Substitutions in a minibinder for an NLI interacting factor-like phosphatase

The starting design is a helical minibinder of 64 residues, modelled against an NLI interacting factor-like phosphatase from Micromonosporaceae. Every structure and verdict here comes from computed predictions of the interface, not from measured affinities.

Target sequence: MTALPPIWLLDVDGVLNVTSPAWGGVPDRHQVWSAADSYAYRFCWAPGLIDRIHDLHRDGVVEVVWCTTWCAEADLLERLWALPALRRAFTAPFRDAEASAAKLAAARQVLADGRRLVWTDDLEVPTGGPVYDELTAHGRALLIRPATSHGLRRRHLNEIEIFARNPSTGDA

Starting binder sequence: MSEEEREIEEDIENNPVFRRLMERARETGEISEEAVISRIRKPRSLGLKARREYIRGLKRALNQ

Co-folded model of the target and the binder:
Amino acid sequence: MTALPPIWLLDVDGVLNVTSPAWGGVPDRHQVWSAADSYAYRFCWAPGLIDRIHDLHRDGVVEVVWCTTWCAEADLLERLWALPALRRAFTAPFRDAEASAAKLAAARQVLADGRRLVWTDDLEVPTGGPVYDELTAHGRALLIRPATSHGLRRRHLNEIEIFARNPSTGDA
Amino acid sequence: MSEEEREIEEDIENNPVFRRLMERARETGEISEEAVISRIRKPRSLGLKARREYIRGLKRALNQ
Repeated sequence: MTALPPIWLLDVDGVLNVTSPAWGGVPDRHQVWSAADSYAYRFCWAPGLIDRIHDLHRDGVVEVVWCTTWCAEADLLERLWALPALRRAFTAPFRDAEASAAKLAAARQVLADGRRLVWTDDLEVPTGGPVYDELTAHGRALLIRPATSHGLRRRHLNEIEIFARNPSTGDA
Repeated sequence: MSEEEREIEEDIENNPVFRRLMERARETGEISEEAVISRIRKPRSLGLKARREYIRGLKRALNQ
């Protein structure tokens, strides 16, 4: 039997949409209208980063799942970035504390379902302590907390690909 | 006109939350137009997640 790819819980703000992308190349910019907020947010991102994520998902190396307060409106981002329809970790539009709890619950649920976890979030990913120890205890999770202003870098995507391509019989 | 000034004008034109704040300032005088401009500038200095929360907070306040 072929091992399933890791679930990659993917945040947007501070991860993909950033003020100073550190990927390289010329950043793209666009205003994104949120009907829920009745507001046009200025997005800035690295198109090469989006393309690399799309390739990893399309090739079955990872299964990307939105884990973001944008979940209820992620169709806007899928159109903007020419991504396929991706699963959402949650659909409620939220309040701050509820969003943080929902993201952690999603991370725990991935592991509880027997899947390996990749979790990229500039604020919610633990960097140490009991929650970090819990999530990483059995080598089944890769936790990445990029700098909010820069988001994901090439080195992060390299780490993700190496982790994803080395399942070691689903137990690594 | 600076790029910031252009973006502020664009933000007022495109965003109902800022239009309503400016209208309230002009109609009631409870806050100045300069104070509204300061609120429009504020998101530019915030991190991206704080920006969303700030905008949502302004909408909640206007609806009360």

The binder's fourth helix lays L48 against target D13, N17 and V18, pairs K49 with target D11, D121 and D122, and rests R52 on target Y41 and W70. Binder residues N15 to F18 gather around the target strand bearing Y39, while binder E10 and D11 form salt bridges with target R42. All substitutions below are in the binder.

Is the I40V mutant predicted to bind the target better than the starting design?

Result: Yes, an improvement, and it becomes the current lead. Neither side chain at this third-helix position keeps contact with the target. Binder R52 gains a salt bridge with target E73, so the benefit may be indirect.

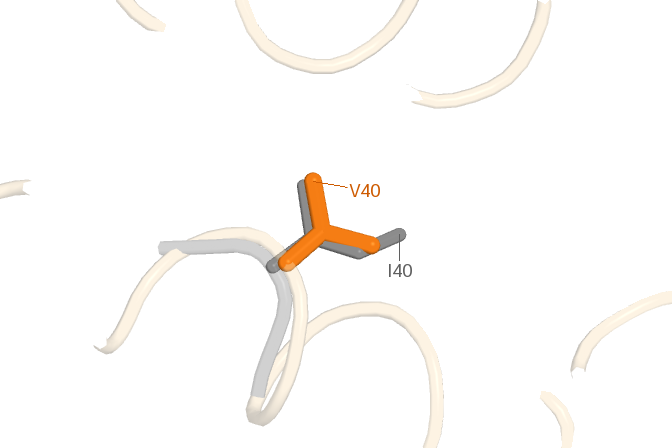
I40V, with the old side chain gray and the new one orange; target residues, blue in close-ups, are too distant to appear. Throughout, dashed lines are the polar contacts of just the one model drawn; some don't hold up in repeat predictions, and the text doesn't count them.

How does N15Q affect the predicted thermodynamic favourability of binding?

Result: It goes down sharply, and the substitution is dropped. The loop asparagine lies against target Y39 and hydrogen-bonds to the backbone of A40. Glutamine offers the same amide on a longer arm, but the mutant cannot be placed reliably, leaving the cause unclear.

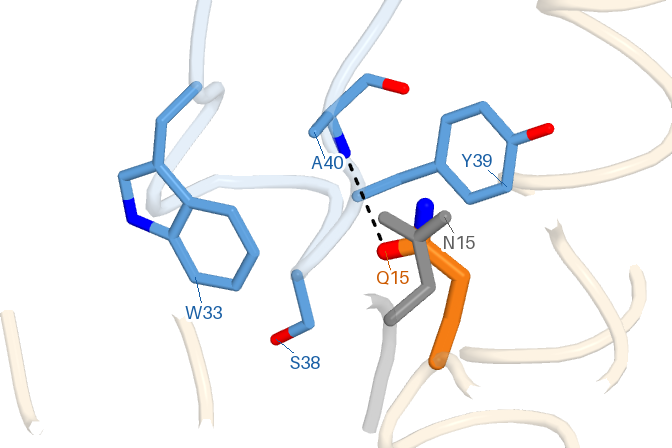
N15Q beside target W33, S38, Y39 and A40.

Is E9L something I'd regret ordering, binding-wise?

Result: Probably; predicted binding gets far worse, so E9 stays. This first-helix position has no lasting target contact as glutamate or leucine, and the contacts do not explain the loss.

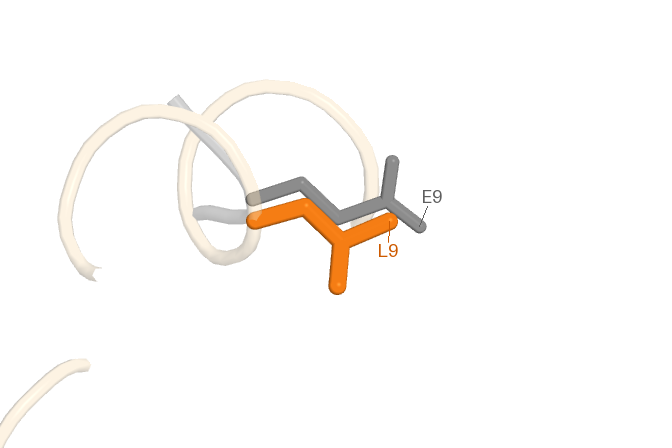
E9L, with no target residue near enough to show.

True or false: relative to the current lead, N15Q together with K59A would favour binding.

Result: True, by prediction, and both are carried forward. Binder Q15 keeps the backbone hydrogen bond to target A40 and touches both Y39 and A40. In the fourth helix, A59 still meets target D37 but gives up the lysine's hydrogen bonds to A36 and S38.

The binder shifts, losing its salt bridges to target R42 and the contact of its F18 with target Y39. Binder E10 now engages that tyrosine, and binder V17 bonds backbone to backbone with target S38. Since N15Q alone fares badly, removing the lysine may permit a pose that suits glutamine.

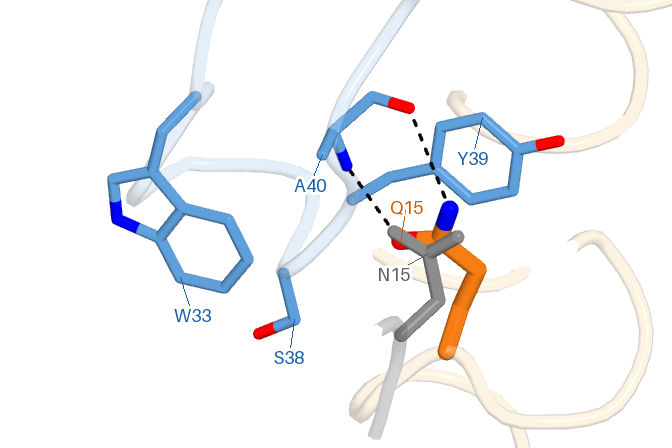
N15Q with target W33, S38, Y39 and A40.

Could I12L with I55R give the binder a tighter hold on the target?

Result: No, a far looser hold is predicted, and neither is kept. Binder I12, in the first helix, only grazes target Y39, whereas I55, in the fourth, nestles against Y39 and Y41. The mutant has no dependable pose. A charge may suit that aromatic patch poorly, but the substitutions' effects cannot be separated.

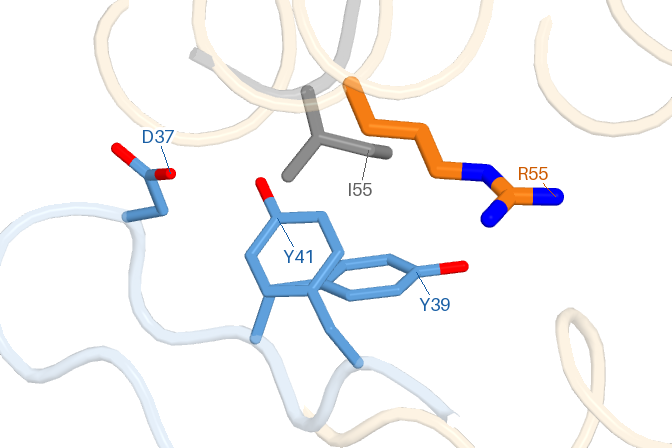
I55R near target D37, Y39 and Y41.

Does I12F favour binding or disfavour it?

Result: It disfavours predicted binding and is set aside. The larger ring still only brushes target Y39. Meanwhile binder E10 loses its contacts with that tyrosine, and binder R60 loses a hydrogen bond to the backbone of target P93, suggesting that the bulk disturbs the fit.

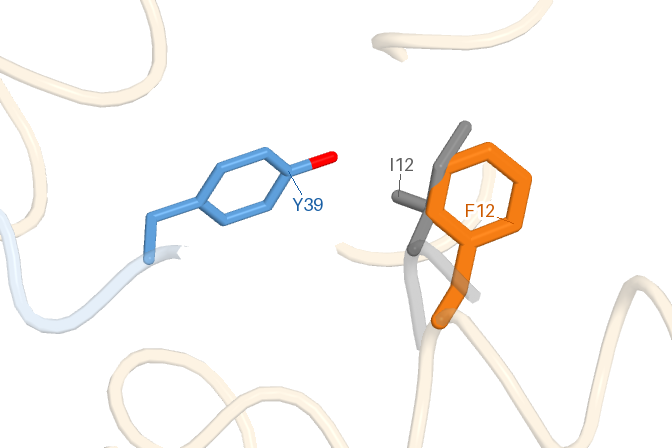
I12F next to target Y39.

Is the E53R mutant an improvement over the current lead?

Result: No, it is a large step backward in predicted binding. Binder E53, in the fourth helix, forms a salt bridge with target R95, although it also lies near the acidic D96. The mutant cannot be positioned with confidence, perhaps because arginine turns attraction to R95 into repulsion. The glutamate stays.

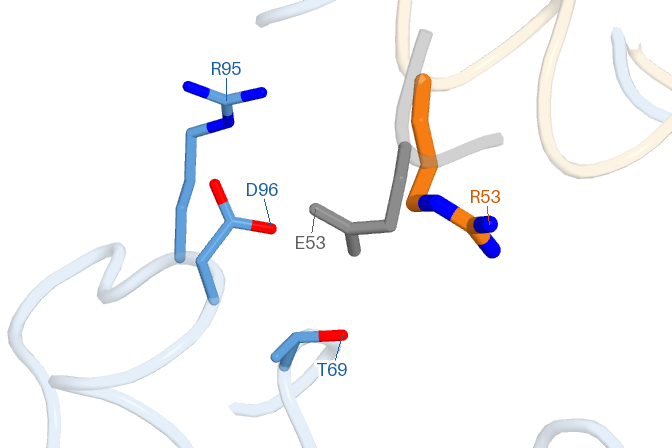
E53R laid onto the earlier design's pose, with target T69, R95 and D96.

What does P43A do to the computed favourability of binding?

Result: It goes up, and this mutant becomes the current lead. Neither residue at this third-helix position steadily touches the target. Elsewhere, binder V17 and F18 settle against target Y39 as binder E10 leaves it. Binder E53 gains packing against target R95, and binder R56 no longer sits close to that like charge. Replacing proline may let the helix adjust and seat these groups better.

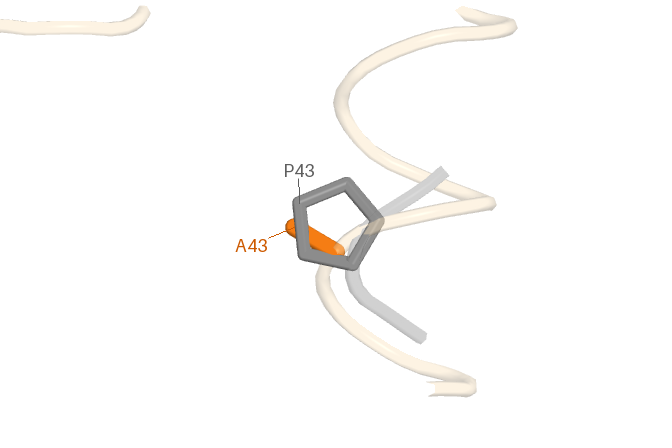
P43A, with no target residue within drawing distance.

Would I regret ordering G57S, as far as binding goes?

Result: Not really; predicted binding is about the same, and G57 stays. This fourth-helix glycine only skims target R95, and serine's hydroxyl finds no steady partner on the target.

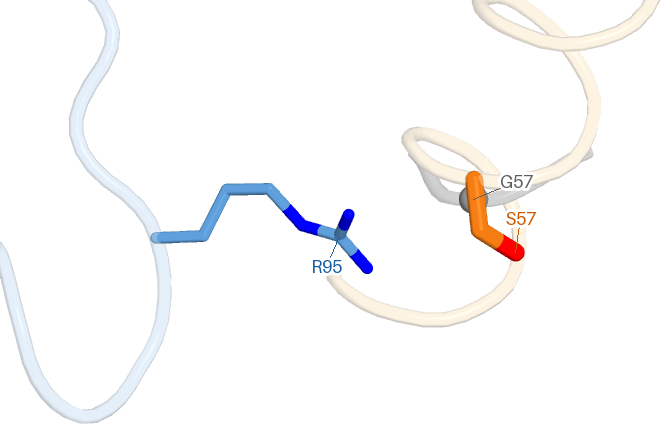
G57S near target R95.

True or false: R52F would favour binding relative to the current lead.

Result: False; it is predicted to disfavour binding strongly and is not kept. Binder R52 forms a salt bridge with target D13, hydrogen-bonds to the side chain and backbone of T69, and lies against Y41 and W70. Phenylalanine cannot supply those polar bonds, which may be why no reliable pose emerges.

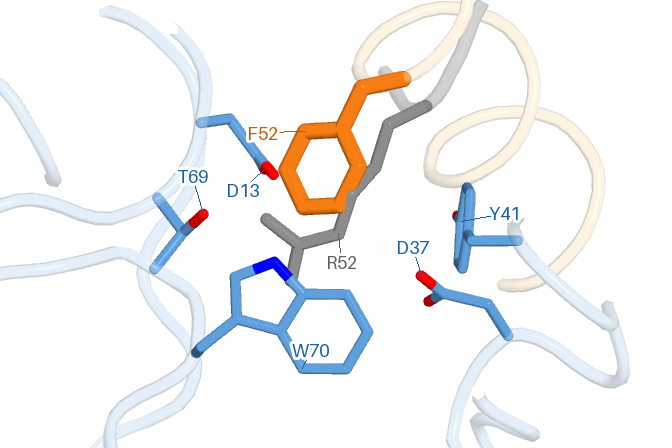
R52F among target D13, D37, Y41, T69 and W70.

Could L48W tighten the binder's hold?

Result: No, the modelled hold stays similar, and leucine is retained. Tryptophan keeps the contacts with target D13, N17 and V18 and extends to G14 and T19. Losses elsewhere may offset this: binder K49 drops its salt bridge with target D11, and binder Q15 and V17 lose packing against target A40 and Y39, respectively.

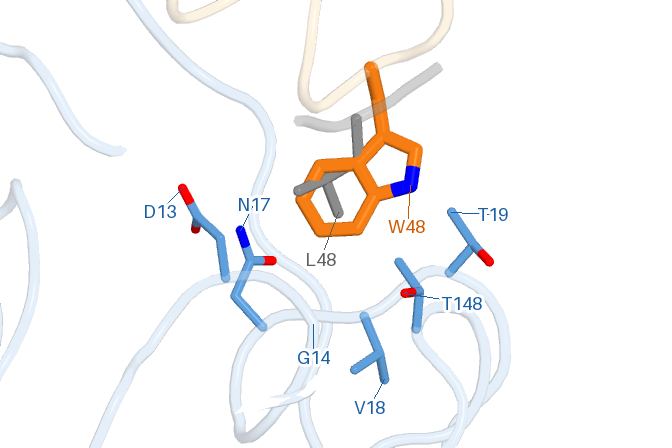
L48W with target D13, G14, N17, V18, T19 and T148.

Does Q15N favour binding or disfavour it?

Result: It greatly disfavours predicted binding, so Q15 remains. The shorter side chain still touches target Y39 and hydrogen-bonds to A40, but no longer packs against the latter. Binder E53 also loses packing with target R95 and D96. The preferred amide evidently depends on the rest of the binder, plausibly on position 59.

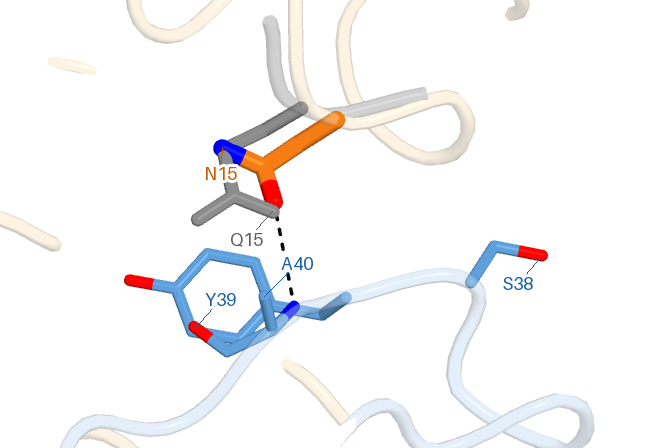
Q15N beside target S38, Y39 and A40.

Does the F18L mutant improve on the current lead?

Result: No, predicted binding takes a step backward, and F18 stays. This second-helix ring rests against target Y39, which leucine hardly reaches, so aromatic size or shape probably matters. Binder E53 again loses packing, and binder R56 comes near the like-charged target R95.

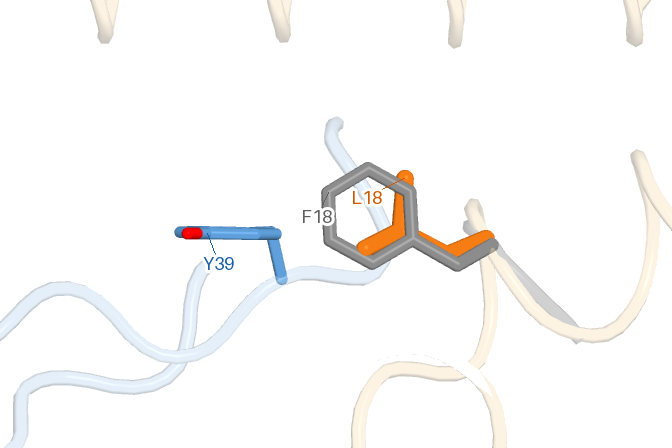
F18L next to target Y39.

How is the predicted favourability of binding affected by E53Y?

Result: It goes down, and the current lead is unchanged. Tyrosine touches target T69 and D96 but forfeits the bonds to R95. Binder R52 switches its salt bridge from target D13 to D37, and binder K49 gains one with target D121. As with E53R, losing the acidic partner for target R95 is a likely cost.

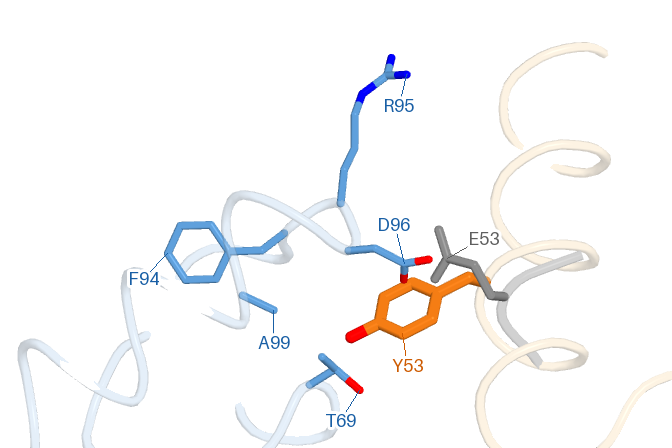
E53Y with target T69, F94, R95, D96 and A99.

Is R52Y an order I'd regret, binding-wise?

Result: Probably; binding is expected to get far worse, so R52 stays. The mutant yields no trustworthy placement. Tyrosine can hydrogen-bond but cannot replace the salt bridge with target D13. Together with R52F, this suggests that the site needs arginine's charge and reach despite its aromatic lining.

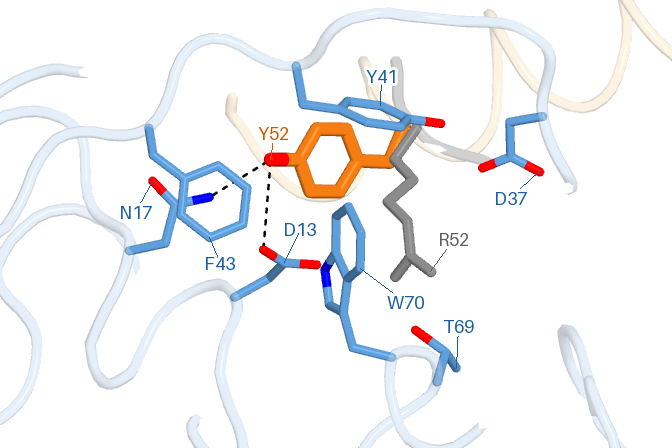
R52Y among target D13, N17, D37, Y41, F43, T69 and W70.

True or false: F18V with E53W would favour binding over the current lead.

Result: False; the pair heavily disfavours predicted binding and is discarded. No convincing pose is found. Both the ring that meets target Y39 and the acid that pairs with target R95 are gone, and either loss could contribute.

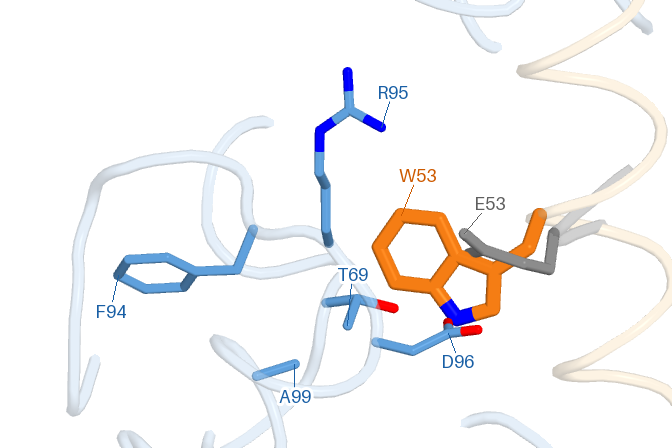
E53W near target T69, F94, R95, D96 and A99.

The best design overall carries N15Q, I40V, P43A and K59A. It is predicted to bind far better than the starting design, with a confidently modelled interface.

Final binder sequence: MSEEEREIEEDIENQPVFRRLMERARETGEISEEAVISRVRKARSLGLKARREYIRGLARALNQ

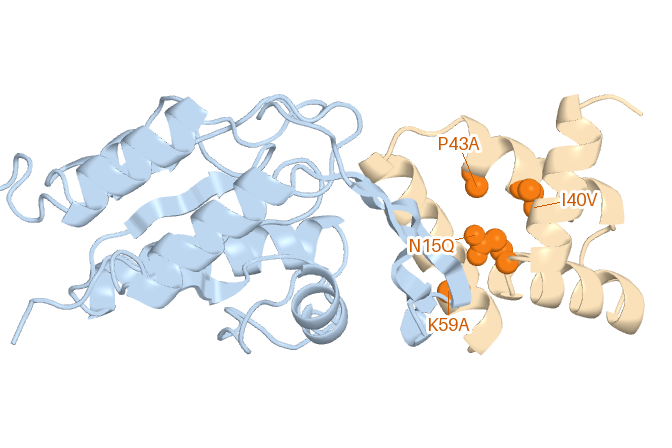
The final complex, with the target pale blue, the binder pale orange and side chains that differ from the start as orange spheres.

What does this target want from a binder? The predictions favour a fourth helix with arginine at 52 for target D13 and T69, and glutamate at 53 for target R95. Binder K49 adds salt bridges to target D11 and D122, though it is never varied. Hydrophobic residues flank these charges: leucine or tryptophan at 48, and isoleucine at 55 against target Y39 and Y41.

Along the target's S38 to A40 strand, the predictions favour binder phenylalanine at 18, supported by P16 and V17, and glutamine at 15 when position 59 is alanine. Away from the interface, they prefer binder V40, A43 and E9. They argue against aromatic residues at 52, arginine or tyrosine at 53, a smaller side chain at 18 and phenylalanine at 12.